# A minibinder against a Lapidilactobacillus flavodoxin-like protein

The target is a flavodoxin-like domain-containing protein from Lapidilactobacillus.

Target sequence: MSDVSESLIVYFSASGNTKSAAEKISRQTQAEVLAIQPATPYPEAYEDLATVGKKEIDEQILPDLAPLPMNLNAYQTIYLGFPIWWDQPPMLVARFLKEKGLVNKRVIVFATSYSSTIDNSLQVLKKWTENTAVEILGGFLANNEQEIQTGLASWTD

Starting binder: MSEEERYEKEFEELLEEMKKTKPEAYEVAEERGNVNPNKKVVEKLRKVLKGEEKDPKSLKTFLMVSF

The two are predicted to dock like this:
């Protein structure tokens, strides 16, 4: 009998780019998928979304997270996905990283972007978690099938 | 030719036309240096070239905030 999967895909997506990446990763890894959402939805209009995201970052506002429909105890590894906003993760991700269920979890990041590399997002995540029991192992851009395949090959052995 | 290759080709063509006709917007894309030539980006560049988006700051915001 094979072991139960110890990986979970957790993602935030505003318009679907990151959701599509998460679904592709799920098909390749067989990991379950969990979407996170803010308790108060972001605006749908692009310009309003970008403005709210910038304000959260500039003011270090941690938006409230909608309740998670499951606990994370069964999973040792989290694939954490998000769109890159203003060259870093959205502040909703910072809120999620404070969840008690992440203690002693290994985190592998995947990110979607129109023009950003992942490097600054990884630096920000490591700073957010430096005094916690969460370990950011690294990450990859997930903007297309080839980036996902290449990125997953680094972590699924 | 894959769908990704078709968008990459169109992206290059749009950038060349934008260099000629919308130089401020072209400078925004050049400053980013890592623009992903996917469908949503190509669609945005088409709007810029048609004059449907006139403010270069709007393109910069779009490129920095992935949906």
């Amino acid at each position: 009998m094979s072991d139960v999967s110890e990986s979970l895909i957790v993602y935030f997506s505003a318009s679907g780019n990151t959701k599509s990446a998460a679904e592709k990763i799920s098909r390749q890894t067989q990991a379950e998928v969990l979407a996170i959402q803010p308790a108060t939805p972001y605006p749908e209009a692009y310009e309003d979304l970008a403005t709210v995201g910038k304000k959260e970052i500039d003011e270090q506002i941690l938006p409230d997270l909608a309740p998670l429909p499951m606990n994370l105890n069964a999973y040792q590894t989290i694939y954490l996905g998000f769109p890159i906003w203003w060259d870093q993760p959205p502040m909703l991700v910072a809120r999620f990283l404070k969840e008690k269920g992440l203690v002693n979890k290994r985190v592998i990041v995947f990110a979607t972007s129109y023009s950003s590399t992942i490097d600054n997002s990884l630096q920000v995540l490591k700073k957010w978690t430096e005094n916690t029991a969460v370990e950011i192992l690294g990450g990859f851009l997930a903007n297309n099938e080839q980036e996902i395949q290449t990125g997953l090959a680094s972590w699924t052995d | 030719m894959s769908e990704e290759e078709r968008y990459e080709k169109e992206f290059e063509e749009l950038l060349e036309e934008m260099k000629k006709t919308k130089p401020e917007a072209y400078e925004v894309a050049e400053e980013r240096g890592n623009v992903n030539p996917n469908k949503k980006v190509v669609e945005k560049l088409r709007k810029v070239l048609k004059g449907e988006e006139k403010d270069p700051k709007s393109l910069k915001t779009f490129l920095m905030v992935s949906f």

All structures and effects on binding described here are computed, not measured.

## The binder's central loop and C-terminal segment

The first variant combines Arg32→Tyr, Asn38→Asp and Thr61→Asp, and the result is a predicted loss. In the starting binder, Arg32 hydrogen-bonds to the target's Ser115 and Ser116, Thr61 rests against its Tyr46 and Trp86, and Asn38 only grazes the surface. Tyrosine may be too rigid to serve both serines, but the variant has no reliable pose in which to check. The starting design remains the current lead.

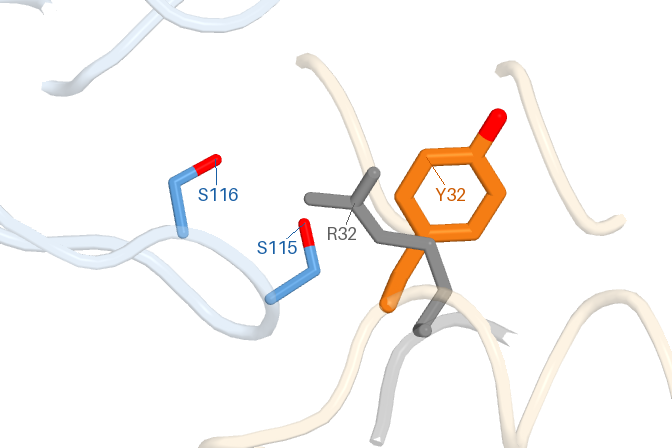
Arg32→Tyr beside Ser115 and Ser116, with the old side chain gray, the new one orange and target residues blue. These views use one predicted model apiece and draw its polar contacts as dashes; only those that persist from model to model count as bonds in the text.

With Thr61→Asp, Phe62→Leu, Leu63→Ala and Phe67→Leu, the modelled interface deteriorates sharply. The lead's Phe62 lies against the target's Tyr46 and Tyr114, and its terminal Phe67 against Ser15, Tyr46 and Leu49. Removing both rings probably costs aromatic packing, although the complex is too uncertain to show it.

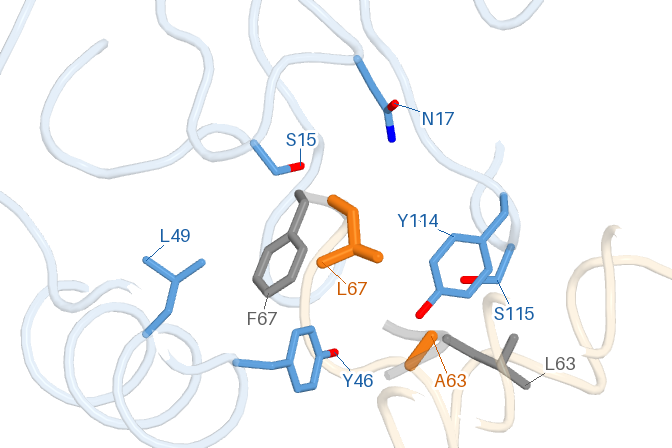
Phe67→Leu and Leu63→Ala near the target's Ser15, Tyr46, Leu49, Tyr114 and Ser115.

A variant carrying Ser2→Thr, Glu24→Asp, Arg32→Tyr and Asn34→Ser is much less likely to bind, by the model. Binder positions 2 and 24 make no lasting contact, and Asn34 merely brushes the target. With no clear pose to inspect, suspicion falls on the loss of Arg32's hydrogen bonds.

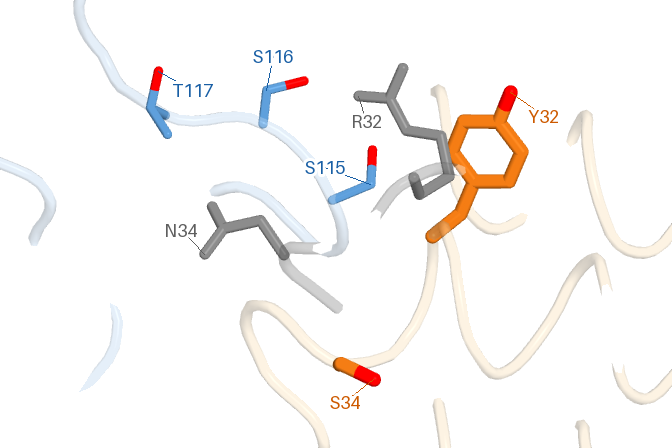
Arg32→Tyr and Asn34→Ser by the target's Ser115, Ser116 and Thr117.

Glu4→Ile, Phe62→Glu, Ser66→Glu and Phe67→Leu together bring a large predicted loss. The lead's small Ser66 sits against the target's Pro83 and Ser113, while its backbone bonds to Ile84 and Trp85. Glutamate may be too bulky there, and the variant, which the model cannot place reliably, also gives up both terminal-segment rings.

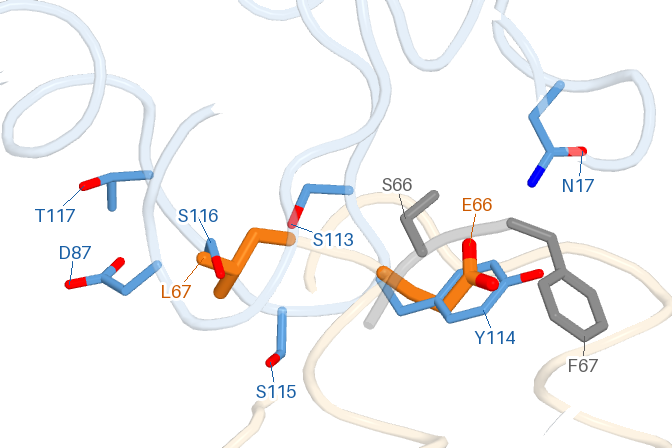
Phe67→Leu and Ser66→Glu, laid onto the lead's pose, with the target's Asn17, Asp87 and Ser113 to Thr117.

Pairing Arg32→Gln with Val41→Leu is expected to hurt. Glutamine can donate hydrogen bonds, but it is shorter than arginine and uncharged, so it may serve the target's serines less well. Leucine also adds bulk where Val41 meets the target's Tyr114. The binding mode is unresolved, and either replacement could be responsible.

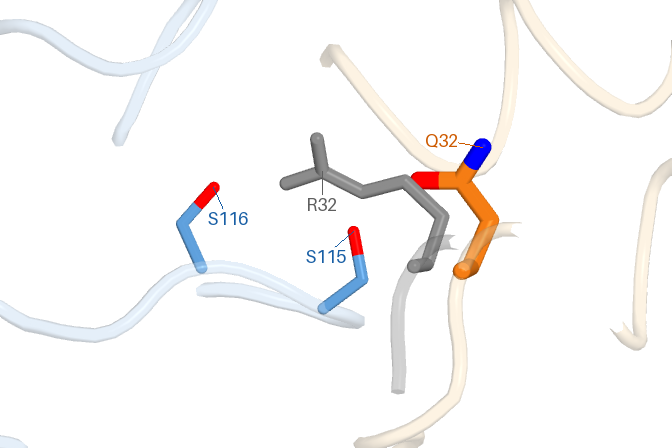
Arg32→Gln next to the target's Ser115 and Ser116.

## Around the target's Tyr114 and Tyr46

Asn36→Ser with Phe62→Leu makes the modelled interface deteriorate badly. The lead's Asn36 hydrogen-bonds to the backbone of the target's Ser113, pairs its own backbone with that of Tyr114, and touches Asn143. Since Phe62 also contacts Tyr114, shrinking both residues may leave that ring poorly supported. No dependable pose emerges.

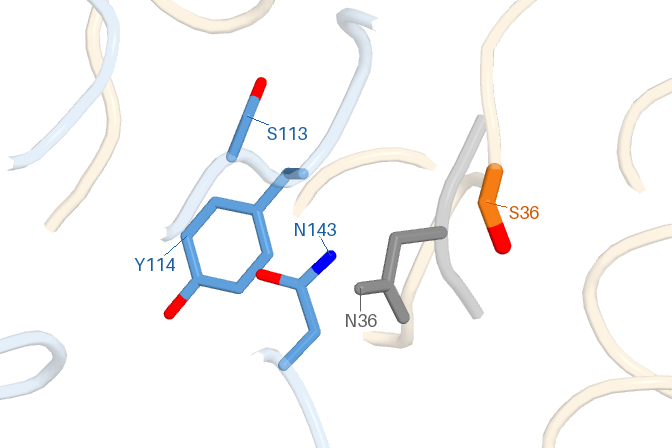
Asn36→Ser among the target's Ser113, Tyr114 and Asn143.

The combination of Lys40→Leu, Val41→Leu, Phe62→Val and Val65→Phe gives a predicted loss. In the lead, Lys40 hydrogen-bonds to the target's Ser15 and Asn17, which a leucine side chain cannot do. Val65 occupies a hydrophobic patch formed by the target's Tyr46, Ala50, Trp85 and Trp86. With the ring at 62 also gone and the pose uncertain, the effect of enlarging residue 65 cannot be read.

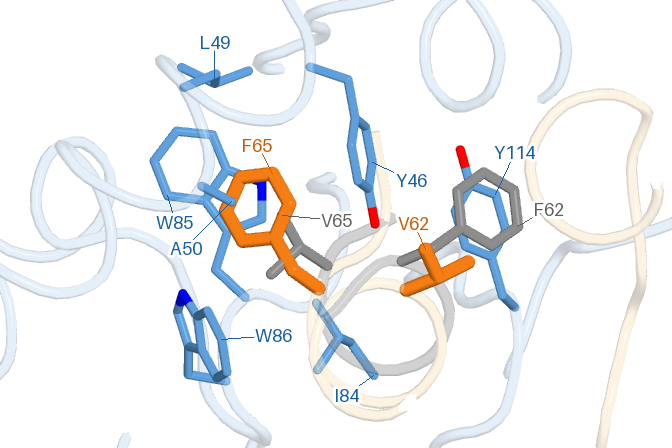
Val65→Phe and Phe62→Val with the target's Tyr46, Ala50, Trp85, Trp86 and Tyr114.

Lys40→Trp, Phe62→Gln and Phe67→Ala are expected to hurt severely. They remove the amine that bonds to the target's Ser15 and Asn17, along with two rings that lie against its Tyr46. Alanine can cover little of the surface that Phe67 did, which may help explain why the model finds no settled complex.

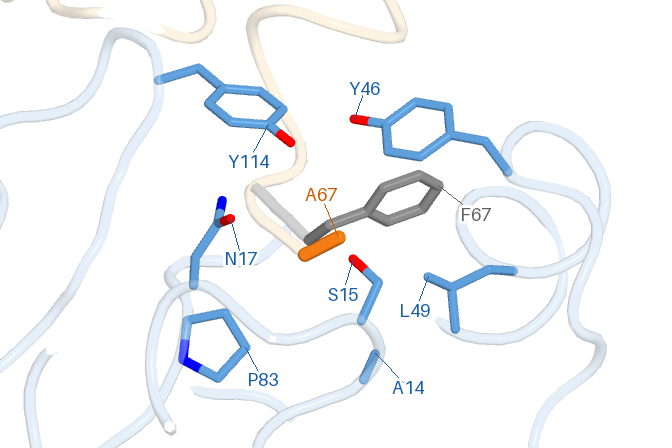
Phe67→Ala near the target's Ala14, Ser15, Tyr46 and Leu49.

Next come Asn36→Trp and Met64→Val, with a large predicted loss. The lead's Met64 lies on the target's Trp86 and shares a backbone hydrogen bond with it. A short, branched valine may cover that ring poorly, while tryptophan may crowd the space by the target's Tyr114 and Asn143. Neither idea can be checked without a trustworthy pose.

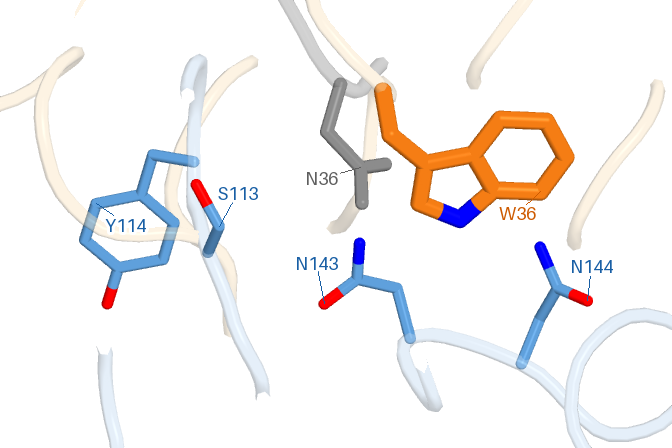
Asn36→Trp, laid onto the lead's pose, beside the target's Ser113, Tyr114 and Asn143.

Asn36→Val alone leaves the binder far less likely to bind, by the model. Valine lacks the amide that bonds to the backbone of the target's Ser113, and the binder's placement becomes uncertain. The likely inference is that this particular lead depends on that hydrogen bond.

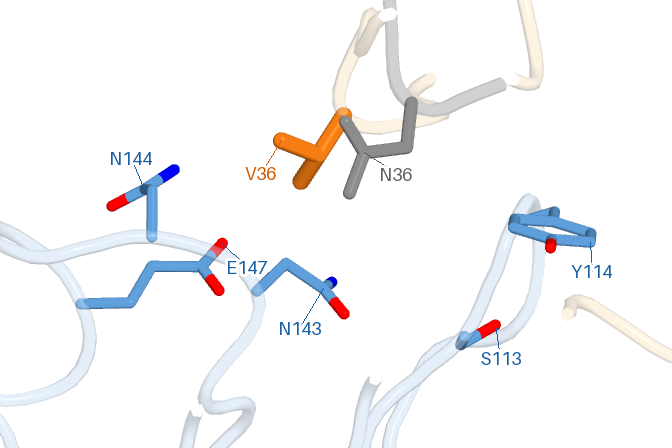
Asn36→Val, laid onto the lead's pose, with the target's Ser113, Tyr114, Asn143 and Glu147.

## The target's tryptophan patch and Ser15 loop

The modelled interface deteriorates greatly with Glu4→Asn, Asn38→Phe and Val65→Trp. Binder residues 4 and 38 are peripheral, so Val65 is the only substantial contact replaced. Tryptophan's double ring may be too large for the patch beside the target's Trp85 and Trp86, though there is no firm pose to confirm a clash.

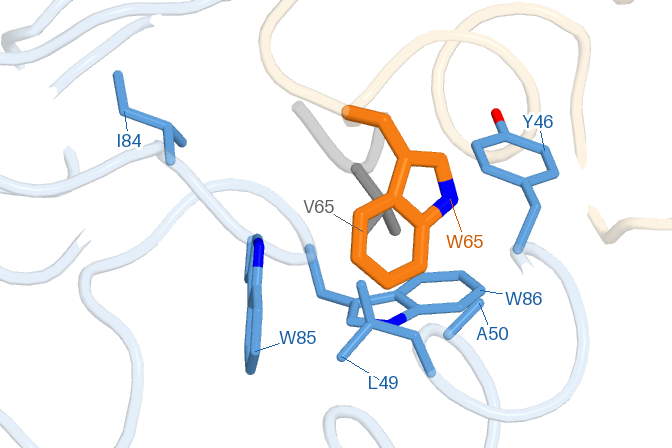
Val65→Trp at the target's Tyr46, Ala50, Trp85 and Trp86.

Another large predicted loss follows from Lys40→Arg, Leu63→Ala and Phe67→Gln. Arginine keeps the positive charge, and the lead's Leu63 bonds to the target's Ser115 through its backbone, which alanine could also do. Losing the terminal ring against the target's Tyr46 and Leu49 is therefore a plausible cause, but the new contacts are unknown.

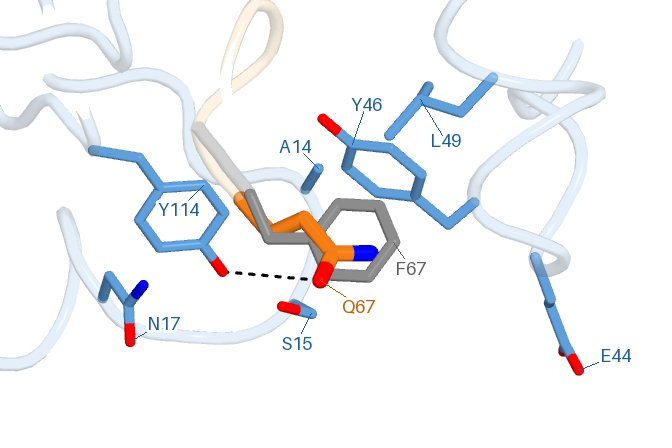
Phe67→Gln near the target's Ser15, Glu44, Tyr46 and Leu49.

With Glu4→Leu, Arg32→Ile, Lys40→Arg and Phe67→Leu, the binder is less likely to bind, by the model. Isoleucine offers no side-chain hydrogen bonds to the target's Ser115 and Ser116, and leucine lacks a flat face for its Tyr46. The pose is again unreliable, and the starting design is still the current lead.

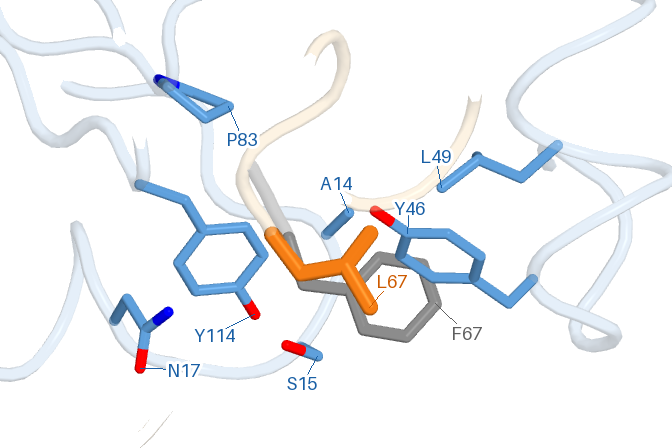
Phe67→Leu with the target's Ala14, Ser15, Tyr46 and Leu49.

The single replacement Phe67→His yields a predicted gain. Histidine keeps the packing against the target's Tyr46 and Leu49 and adds Tyr114, while its backbone bonds to Ser15 and Gly16 instead of Ala14 and Ser15. The binder's Ser66 gains a hydrogen bond to the target's Asn17, although Asn36 loses touch with Asn143. A ring that is both flat and polar seems to suit this partly polar site. This variant becomes the current lead.

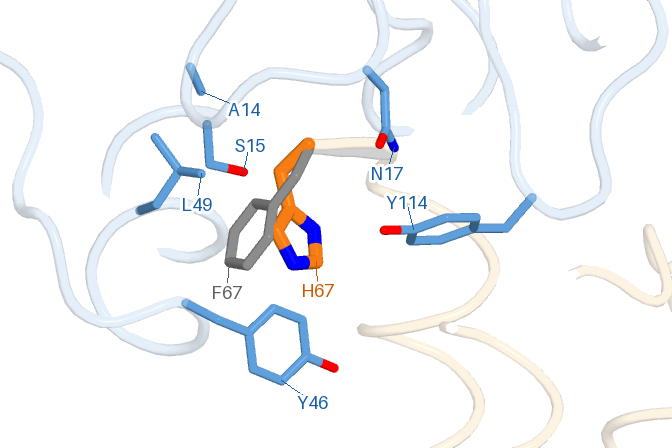
Phe67→His among the target's Ser15, Asn17, Tyr46, Leu49 and Tyr114.

On the new lead, Glu4→Ser, Arg32→Val, Lys40→Arg and Leu63→Ile are expected to hurt considerably. Arg32 here bonds to the target's Ser115, including its backbone, and to Ser116, and valine's side chain can replace none of this. The model cannot position the variant with confidence, so the other replacements may share the blame. None is kept.

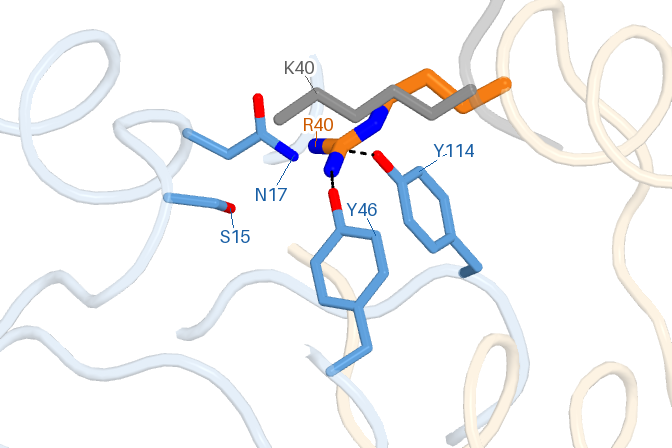
Lys40→Arg beside the target's Ser15, Asn17, Tyr46 and Tyr114.

With Lys40→Arg, Thr61→Asp and Val65→Phe, the modelled interface improves. In the current lead, Val65 touches the target's Ala50, Trp85 and Trp86; phenylalanine reaches Tyr46 and Leu49 as well, apparently filling the patch better. Arg40 bonds to the target's Ser15 where lysine bonded to Asn17, and Asp61 rests on Trp86 as threonine did. The binder's Ser66 loses its bond to Asn17 but gains contact with Tyr114.

All three replacements are carried forward, with the credit undivided. Each has appeared in a losing variant, so a loss for a group says little about any one member.

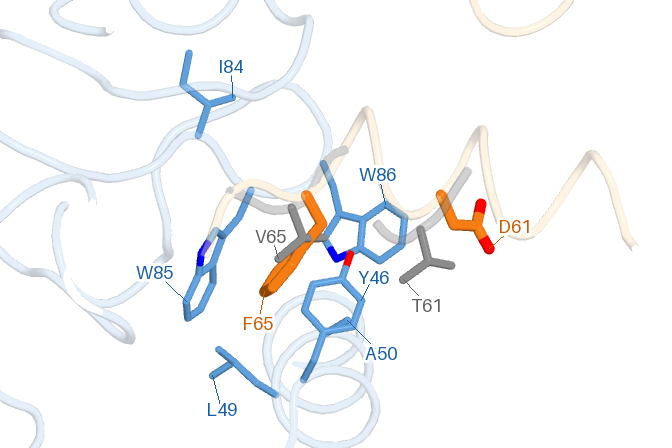
Val65→Phe and Thr61→Asp against the target's Tyr46, Leu49, Ala50, Trp85 and Trp86.

## The binder's loop and the rim of the site

Val35→Ile with Asn36→Val is expected to help. Val36 gives up the hydrogen bond to the target's Ser113 but keeps the backbone pairing with Tyr114 and the packing on Tyr114 and Asn143. Ile35, like the valine before it, only skims the target. These contacts do not explain the gain. Asn36→Val alone was very costly in the starting design, so Ile35 or the replacements adopted since may make the Ser113 bond dispensable. The pair joins the current lead.

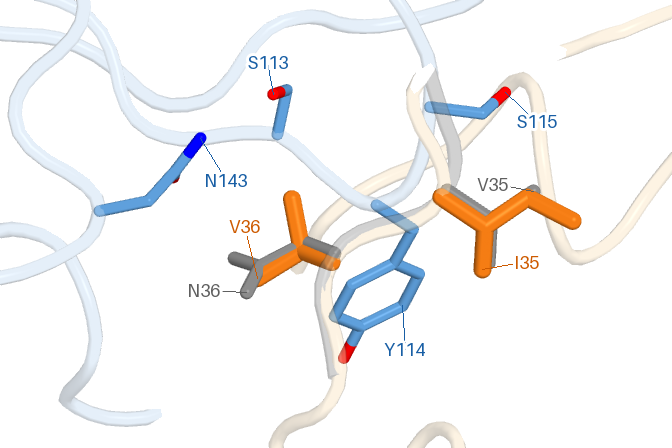
Asn36→Val and Val35→Ile by the target's Ser113, Tyr114, Ser115 and Asn143.

Glu4→Val, Gly33→Pro, Met64→Leu and His67→Tyr produce a predicted gain. Tyr67 gives up histidine's hydrogen bond to the target's Tyr114, but bonds to the backbone of Glu44 and lies against Ala14, Ser15, Tyr46 and Leu49. Pro33 adds contact with the target's Thr117 and may stiffen the loop, where the binder's Asn34 now pairs its backbone with Ser115. Leu64 stays on the target's Trp86, and Val4 makes no lasting contact. Arg40 loses its bonds to the target's Ser15 and Asn17. All four replacements are kept, though their separate effects are unknown.

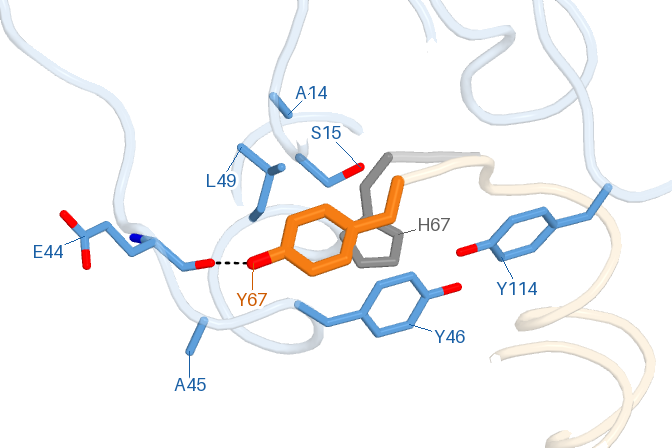
His67→Tyr with the target's Ala14, Ser15, Glu44, Tyr46 and Leu49.

## What this target wants from a binder

That last variant is the best overall, with a confidently modelled interface and a large predicted gain over the start.

Final binder: MSEVERYEKEFEELLEEMKKTKPEAYEVAEERPNIVPNKRVVEKLRKVLKGEEKDPKSLKDFLLFSY

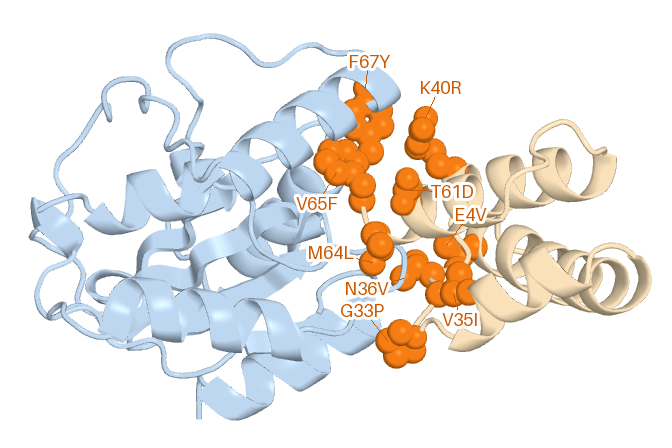
The final complex, with the target pale blue, the binder pale orange and side chains that differ from the start as orange spheres.

The predictions favor a binder whose C-terminal segment combines aromatic packing with backbone hydrogen bonds. Phe62 lies against the target's Tyr46 and Tyr114, Leu64 covers its Trp86, and Phe65 fills the patch formed by Tyr46, Leu49, Ala50, Trp85 and Trp86. A small Ser66 sits where the binder's backbone bonds to the target's Ile84 and Trp85. Position 67 appears to want a ring with a polar group: histidine is the only replacement shown to help by itself, and tyrosine succeeds it as part of a group.

The second anchor is the target's loop from Ser113 to Thr117. The predictions favor keeping Arg32, which in the final model bonds to the target's Ser115 and Ser116 and forms a salt bridge with Asp87. The binder's Val36, Arg40 and Val41 gather around the target's Tyr114, and the backbones of binder residues 34, 36 and 63 bond to the same loop.

The predictions disfavor replacing Arg32, Phe62 or Leu63, placing a non-aromatic residue at 67, and using tryptophan at 36, 40 or 65 or glutamate at 66, although each was tried only alongside other changes. Position 36 calls for particular care: valine is very costly alone in the starting design, yet forms part of a predicted gain in a later one.